Biochemist: The target is a predicted transcriptional regulator from Clostridia: MISYKPLFETMSAKGITSYALFKKGFPKATYYSIRKGNSVSTNTINQLCKILKCSVSDIIEYVEDEE

The starting antibody Fv, numbered sequentially along each chain, is: VH: EVQLVESGGGLVQPKGSLKLSCAASGFTFSDEFMNWVRQAPGKGLEWVARIVTKKHNYVTYYADSVKDRFTISRDDSQSMLYLQMNNLKTEDTAMYYCVREFSDYWGQGTSVTVSS VL: DIQMTQSPASLSASVGETVTITCRASGNVDGWLAWFQQKQGKSPQLLVYNADKLADGVPSRFSGSGSGTQYSLKINSLQPEDFGSYYCQHYYQMPPTFGGGTKLEIK

In silico complex, binder last:
Amino acid sequence: MISYKPLFETMSAKGITSYALFKKGFPKATYYSIRKGNSVSTNTINQLCKILKCSVSDIIEYVEDEE
Amino acid sequence: EVQLVESGGGLVQPKGSLKLSCAASGFTFSDEFMNWVRQAPGKGLEWVARIVTKKHNYVTYYADSVKDRFTISRDDSQSMLYLQMNNLKTEDTAMYYCVREFSDYWGQGTSVTVSS
Amino acid sequence: DIQMTQSPASLSASVGETVTITCRASGNVDGWLAWFQQKQGKSPQLLVYNADKLADGVPSRFSGSGSGTQYSLKINSLQPEDFGSYYCQHYYQMPPTFGGGTKLEIK
């Protein structure tokens, strides 16, 4: 599965709140969809990398599924 | 199994120094943000310090009550977390816990008593 | 800093009762909130994270809810092992502060 754990760690490490993310133009609805674990487009990943000044691996990771 | 084992607590006089250690096992320590949390006798929990990972340049954060006196550090090669405590005050008397961030894992704590 | 005001500070209840503990934040914490249980003489243990997610191995009689600045922990059908202290903590921004705690005692 694809996990957004890296995204929330990156935000925490950089001291960036969801409010700060929204002020930089990131859509609220997309953020809360991510919180639920829903899939997003690569354009969304690109936007997060730009705002957070980080790489793709700082946003998502693959976690091997267990049975 | 995840384990966090604190050590280095003891009795120390005011203005003294003490270094706490936390040995971590059962997970990839270098991938996790780490914290110290303390609890004075009969009181609630107080967050003390955090250190992030190498990926995030080992940025550190401190509670105002300990800033400039305490230094959090880590040794990822040995899976060790540290808390250097300088210029200790009686109000620093507490059980000190090693805590993995966003996790259900706390160490059992090491006791620090600052008394004349 | 965001301060967490936890209520009640103490609570007496009987086995089998349902209790609710509340945590109010001085500013929005946006669901970045955890609940911990601490039994006497032991270290705290995570019960709930992200406001409403149960940690692994936590009984389903525990539930978390809330949003924004208001959060609750509900314990249905209290068991003898549930007595102890409960703390909330936010991790929305630095510093990640704890509530003052709630001591849950057997009536």
């Amino acid at each position: 599965m694809i996990s957004y754990k890296p995204l929330f760690e990156t935000m925490s490490a950089k001291g960036i709140t969801s409010y700060a993310l929204f002020k930089k133009g990131f859509p609220k609805a997309t953020y809360y969809s991510i919180r639920k674990g829903n899939s997003v487009s690569t354009n969304t990943i690109n936007q997060l990398c730009k705002i957070l000044k980080c790489s793709v691996s700082d946003i998502i990771e693959y976690v091997e599924d267990e049975e | 199994e995840v384990q966090l084992v604190e050590s280095g607590g003891g009795l120390v006089q005011p203005k003294g120094s003490l270094k706490l250690s936390c040995a971590a096992s059962g997970f990839t320590f270098s991938d996790e943000f780490m914290n110290w949390v303390r609890q004075a006798p009969g009181k609630g929990l107080e967050w003390v310090a955090r250190i992030v990972t190498k990926k995030h340049n080992y940025v550190t954060y401190y509670a105002d009550s300990v800033k400039d006196r305490f230094t959090i550090s880590r040794d990822d090669s040995q899976s060790m977390l540290y808390l250097q405590m300088n210029n200790l005050k009686t109000e620093d008397t507490a059980m000190y816990y090693c805590v993995r961030e966003f996790s259900d894992y706390w160490g059992q704590g090491t006791s620090v008593t600052v008394s004349s | 800093d965001i301060q967490m005001t936890q209520s009640p500070a103490s609570l007496s209840a009987s086995v089998g009762e349902t209790v609710t503990i509340t945590c109010r934040a001085s500013g929005n914490v946006d669901g970045w909130l955890a609940w911990f249980q601490q039994k006497q003489g032991k270290s705290p243990q995570l019960l709930v994270y992200n406001a409403d997610k149960l940690a692994d191995g936590v009984p389903s009689r525990f539930s978390g809810s809330g949003s924004g600045t208001q959060y609750s922990l509900k314990i249905n059908s209290l068991q003898p092992e549930d007595f102890g202290s409960y703390y909330c903590q936010h991790y929305y921004q630095m510093p990640p502060t704890f509530g003052g705690g709630t001591k849950l005692e057997i009536k």

Structural biologist: All structures and outcomes here are computed, and none is experimentally confirmed.

Biochemist: With H: and L: marking heavy and light chains, and target residues unprefixed, how does L:W32→F + L:Y92→G fare?

Structural biologist: It is computed to be strongly unfavorable. L:W32 lies against F8 and R35 and hydrogen-bonds to Y31, while L:Y92 rests on T17. Phenylalanine lacks that donor and glycine has no side chain, so either could hurt. No reliable pose emerges.

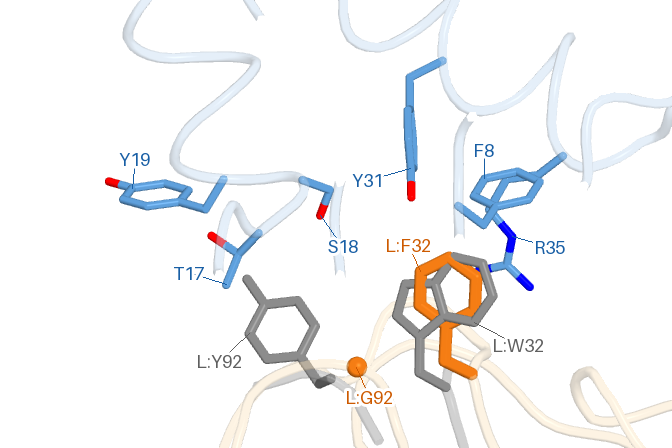
L:W32→F + L:Y92→G, with old side chains gray, new ones orange, and target residues including F8, T17 and R35 blue. The close-ups each come from a single predicted structure, whose polar contacts are dashed; the description keeps to bonds found in a majority of the models.

Biochemist: What about H:K55→Q + L:Q93→N?

Structural biologist: This pair is computed to be very unfavorable, with uncertain placement. H:K55 forms a salt bridge with D58 and hydrogen-bonds to the S57 backbone, whereas L:Q93 only grazes T17. Lost charge is a plausible cause, though not isolated.

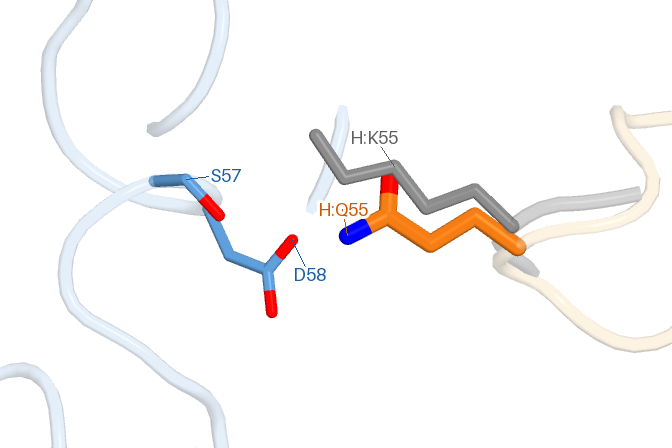
H:K55→Q on the earlier pose, beside S57 and D58.

Biochemist: And H:V52→L + L:W32→F?

Structural biologist: The computed effect is sharply unfavorable. H:V52 sits against A13, where leucine may crowd, and phenylalanine offers F8 and R35 less surface. Without a dependable pose, both explanations are tentative.

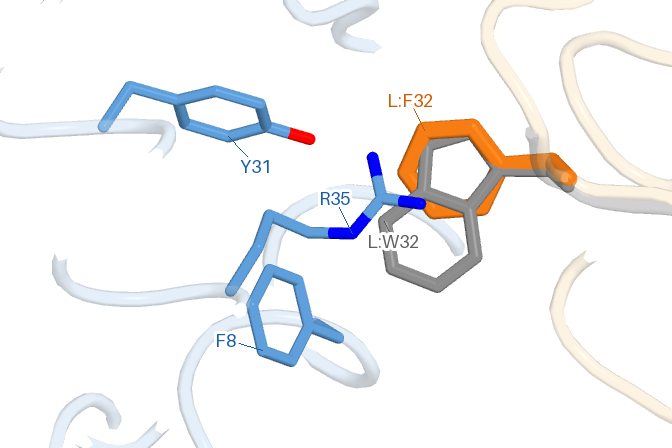
L:W32→F on the earlier pose, with F8, Y31 and R35.

Biochemist: How does H:R50→Q + L:W32→L do?

Structural biologist: It too is computed to be highly unfavorable, and cannot be placed reliably. Glutamine may not reach S12, which H:R50 hydrogen-bonds to, and leucine removes the aromatic face against F8 and R35.

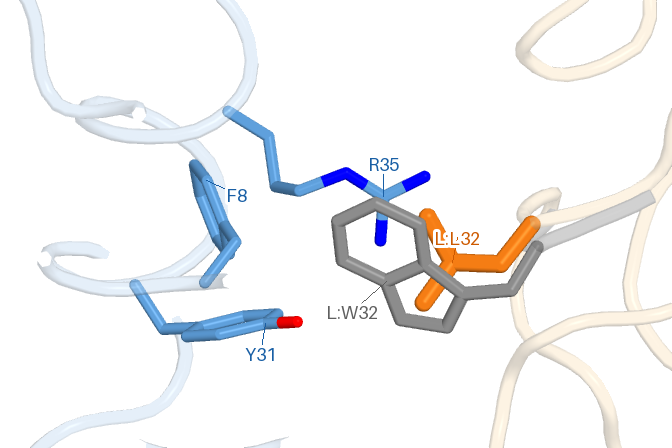
L:W32→L on the earlier pose, near F8, Y31 and R35.

Biochemist: What comes of H:E32→W + H:H56→F?

Structural biologist: This round is computed to be strongly favorable and replaces the start as the reference. H:W32 trades a salt bridge with K5 for packing and removes a negative charge near E9. H:F56 keeps histidine's contacts with T10 and A13 and adds E9. Elsewhere, H:E101 pairs with K5 but also presses against E9, while H:K55 retains only its salt bridge. Relieved repulsion and better nonpolar packing may both contribute.

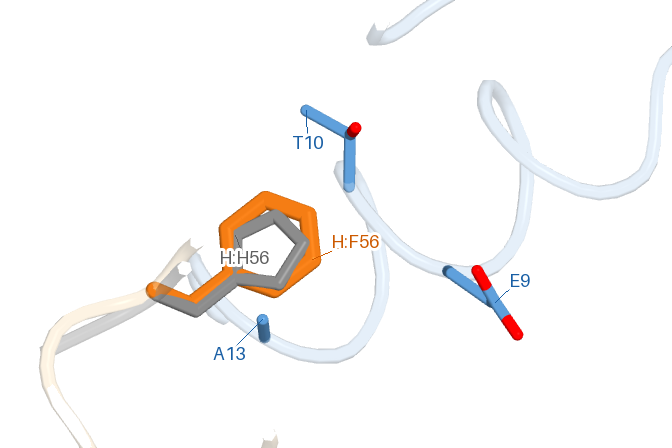
H:H56→F with E9, T10 and A13.

Biochemist: Next, H:K55→Q + H:E101→A + L:G31→A + L:W32→R?

Structural biologist: Together they are computed to be severely unfavorable, leaving no trustworthy pose. The charges pairing with D58 and K5 disappear. Near R35, L:A31 adds bulk and L:R32 exchanges an aromatic ring for a potentially repulsive charge.

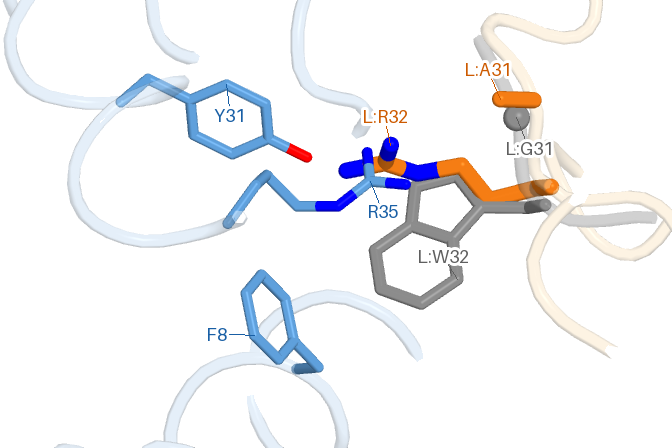
L:W32→R + L:G31→A on the earlier pose, with F8, Y31 and R35.

Biochemist: What does H:D31→K + L:P96→Y do?

Structural biologist: It is computed to be favorable, and both replacements join the reference. L:Y96 hydrogen-bonds to S12, whereas proline has no stable contact. H:D31 skims K5 and E9; lysine skims only E9, whose charge it may suit better.

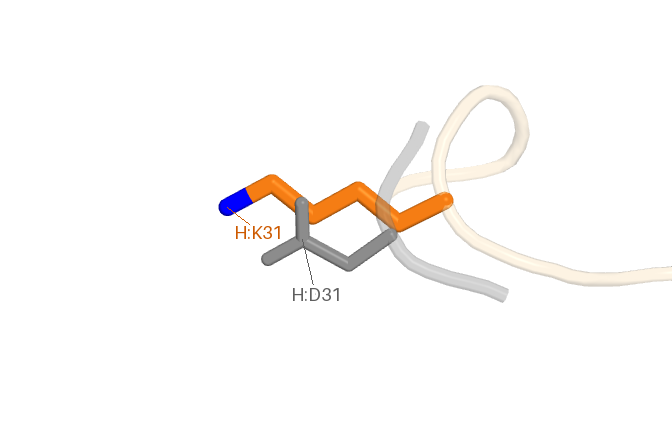
H:D31→K, with no target residue close enough to draw.

Biochemist: And H:W32→Y + H:K55→H + L:D30→F + L:G31→E?

Structural biologist: That set is computed to be markedly unfavorable. None of the new residues holds a lasting contact. L:D30's hydrogen bonds to S18 and Y32 and salt bridge with R35 vanish, as do the D58 salt bridge and a hydrogen bond from L:Y92 to S18.

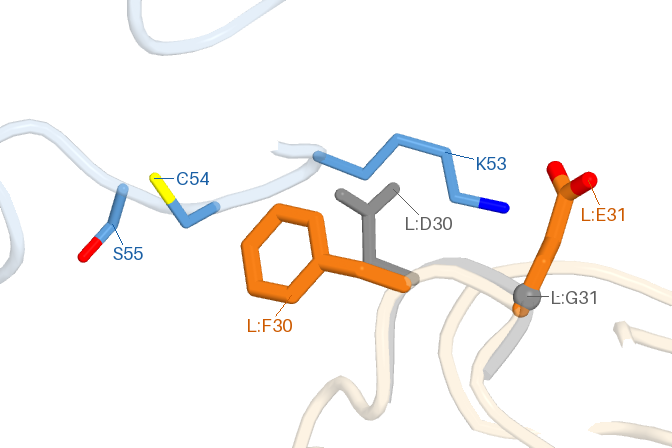
L:D30→F + L:G31→E with K53, C54 and S55, the old binder overlaid on the new pose.

Biochemist: How about H:F33→Y + H:R50→K + H:F56→L + L:Y96→R?

Structural biologist: The result is computed to be very unfavorable. Both rings covering E9 and A13 change, along with both hydrogen-bond partners of S12. The pose is too uncertain to single out a cause.

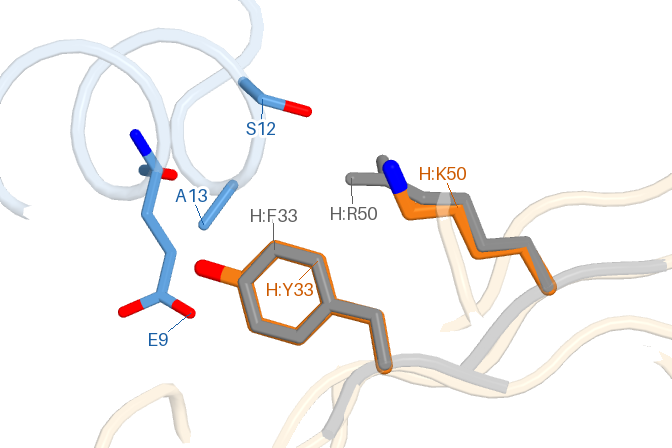
H:F33→Y + H:R50→K on the earlier pose, with E9, S12 and A13.

Biochemist: What of H:N57→D + H:E101→D?

Structural biologist: This is computed to be about neutral, so the reference stays. H:57 makes no persistent contact either way. The shorter acid at H:101 brushes S12 instead of sitting near E9, with no evident net benefit.

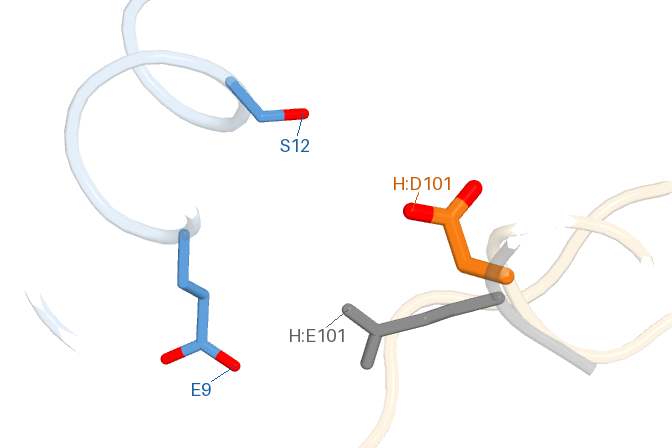
H:E101→D with E9 and S12.

Biochemist: Then H:K31→R + H:E101→R + L:D30→N + L:Y96→F?

Structural biologist: These are computed to be strongly unfavorable, with no credible placement. Arginines might suit nearby E9, but L:N30 lacks the charge that pairs with R35, and L:F96 lacks the hydroxyl that reaches S12.

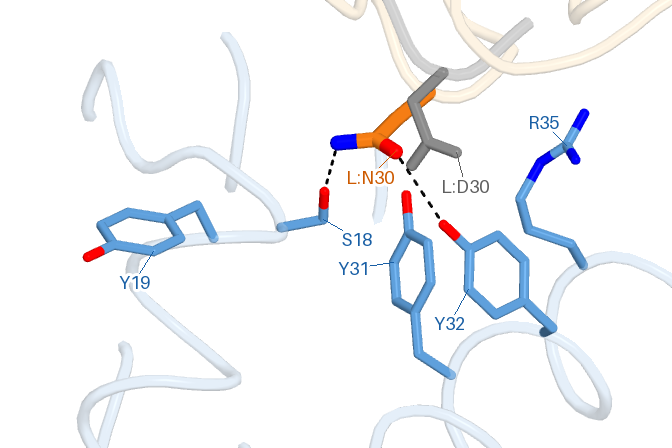
L:D30→N with S18, Y32 and R35.

Biochemist: And H:R50→E + L:D30→E + L:G31→D + L:Q93→P?

Structural biologist: The computed outcome is heavily unfavorable, and the pose unresolved. Charge reversal at H:50 may sacrifice the S12 bond, and a longer acid at L:30 may fit poorly. Replacing glycine near R35 and introducing proline near T17 could also distort the loops.

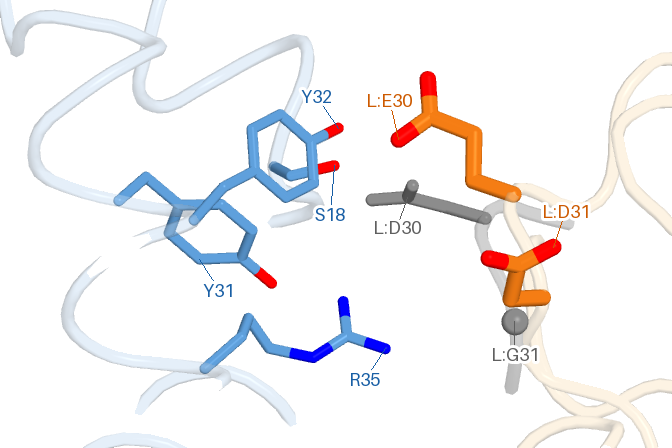
L:D30→E + L:G31→D on the earlier pose, with S18, Y32 and R35.

Biochemist: What happens with H:K31→N + H:F33→W + L:W32→Q + L:Q93→N?

Structural biologist: This round is computed to be decidedly unfavorable. The H:N31 backbone bonds to K5, H:W33 adds packing against S12, and L:N93 still skims T17. However, L:Q32 loses F8, and hydrogen bonds break from H:R50 to S12, H:Y61 to the A13 backbone, and L:Y92 to S18. The losses apparently far outweigh the gains.

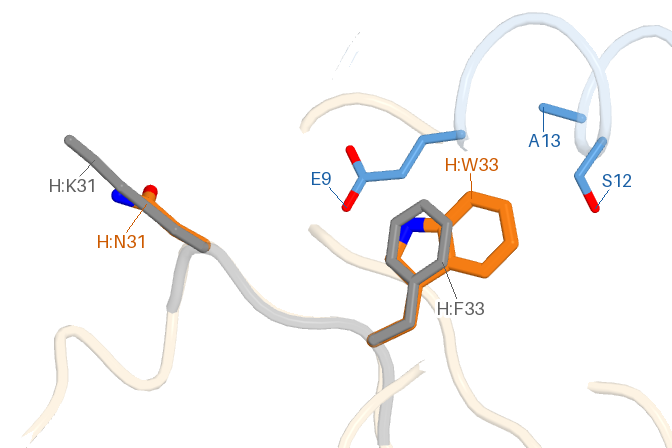
H:F33→W + H:K31→N with E9, S12 and A13, the old binder overlaid on the new pose.

Biochemist: How does H:K31→Y + H:F33→H compare?

Structural biologist: It is computed to be highly unfavorable, without a settled pose. A positive charge near E9 goes, and the more polar histidine may cover E9 and A13 less well than phenylalanine.

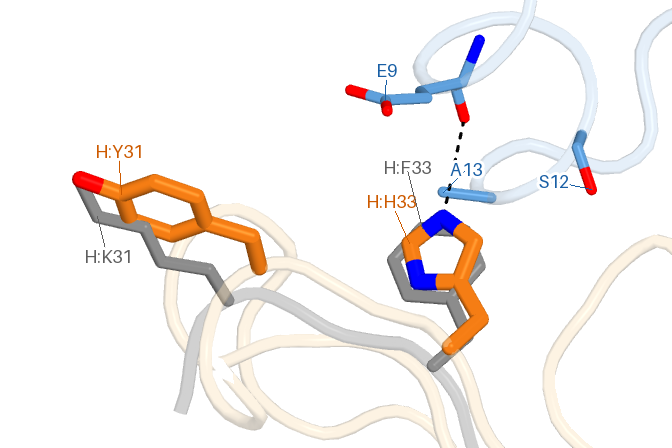
H:F33→H + H:K31→Y with E9, S12 and A13.

Biochemist: What about H:F33→M + H:E101→D + H:F102→G + L:Q93→E?

Structural biologist: The combination is computed to be favorable and becomes the reference. H:M33 keeps A13 but gives up E9, and H:D101 no longer holds a like charge near E9. H:102 has no steady contact before or after, L:E93 still grazes T17, and L:Y96 loses its S12 bond. These contacts do not readily explain the gain.

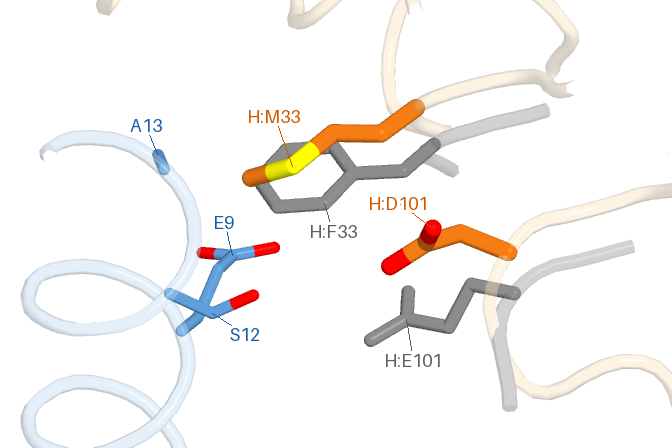
H:F33→M + H:E101→D with E9, S12 and A13.

Biochemist: And L:D30→A + L:E93→S?

Structural biologist: That pair is computed to be sharply unfavorable. L:A30 keeps the backbone hydrogen bond to R35 but loses the salt bridge and the contacts with S18 and Y32. L:93 remains marginal at T17, so losing aspartate is the likelier cause, though unproven.

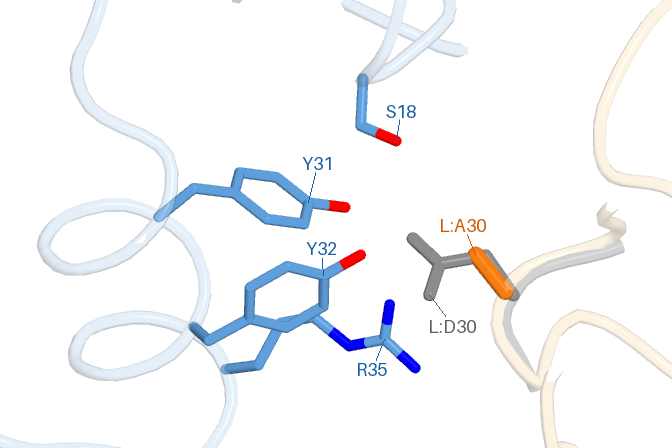
L:D30→A with S18, Y32 and R35.

Biochemist: How does H:K55→R + L:Y92→T fare?

Structural biologist: It is computed to be strongly unfavorable. Arginine preserves the D58 salt bridge. L:Y92 lies on T17 and hydrogen-bonds to S18 and the Y19 backbone, whereas threonine merely brushes T17, probably being too short. Arginine could still share the blame.

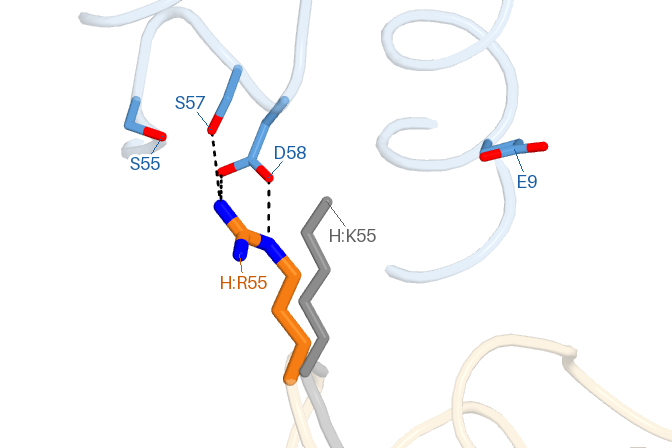
H:K55→R with E9, S55, S57 and D58.

Biochemist: Which design is best overall?

Structural biologist: The one carrying H:D31→K + H:E32→W + H:F33→M + H:H56→F + H:E101→D + H:F102→G + L:Q93→E + L:P96→Y is computed to be far more favorable than the start, with a confidently modelled interface: VH: EVQLVESGGGLVQPKGSLKLSCAASGFTFSKWMMNWVRQAPGKGLEWVARIVTKKFNYVTYYADSVKDRFTISRDDSQSMLYLQMNNLKTEDTAMYYCVRDGSDYWGQGTSVTVSS VL: DIQMTQSPASLSASVGETVTITCRASGNVDGWLAWFQQKQGKSPQLLVYNADKLADGVPSRFSGSGSGTQYSLKINSLQPEDFGSYYCQHYYEMPYTFGGGTKLEIK

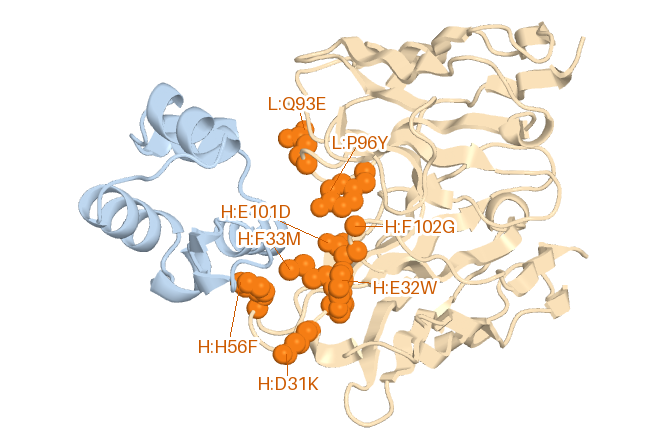
The final complex, with target pale blue, binder pale orange, and side chains differing from the start as orange spheres.

Biochemist: What does this target want from a binder?

Structural biologist: On the light chain, the predictions favor a short acid at L:30 for S18, Y32 and R35, tryptophan at L:32 against F8 and R35, and tyrosine at L:92 along T17 to Y19. On the heavy chain, they favor nonpolar H:M33, H:V52 and H:F56 around A13, hydrogen bonds from H:R50 to S12 and H:Y61 to the A13 backbone, and a positive charge at H:55 facing D58. Because the replacements come in groups, these individual preferences are inferences. The predictions argue against shrinking the aromatics at L:32 and L:92, disturbing L:D30 or H:R50 and, more tentatively, placing acids close to E9.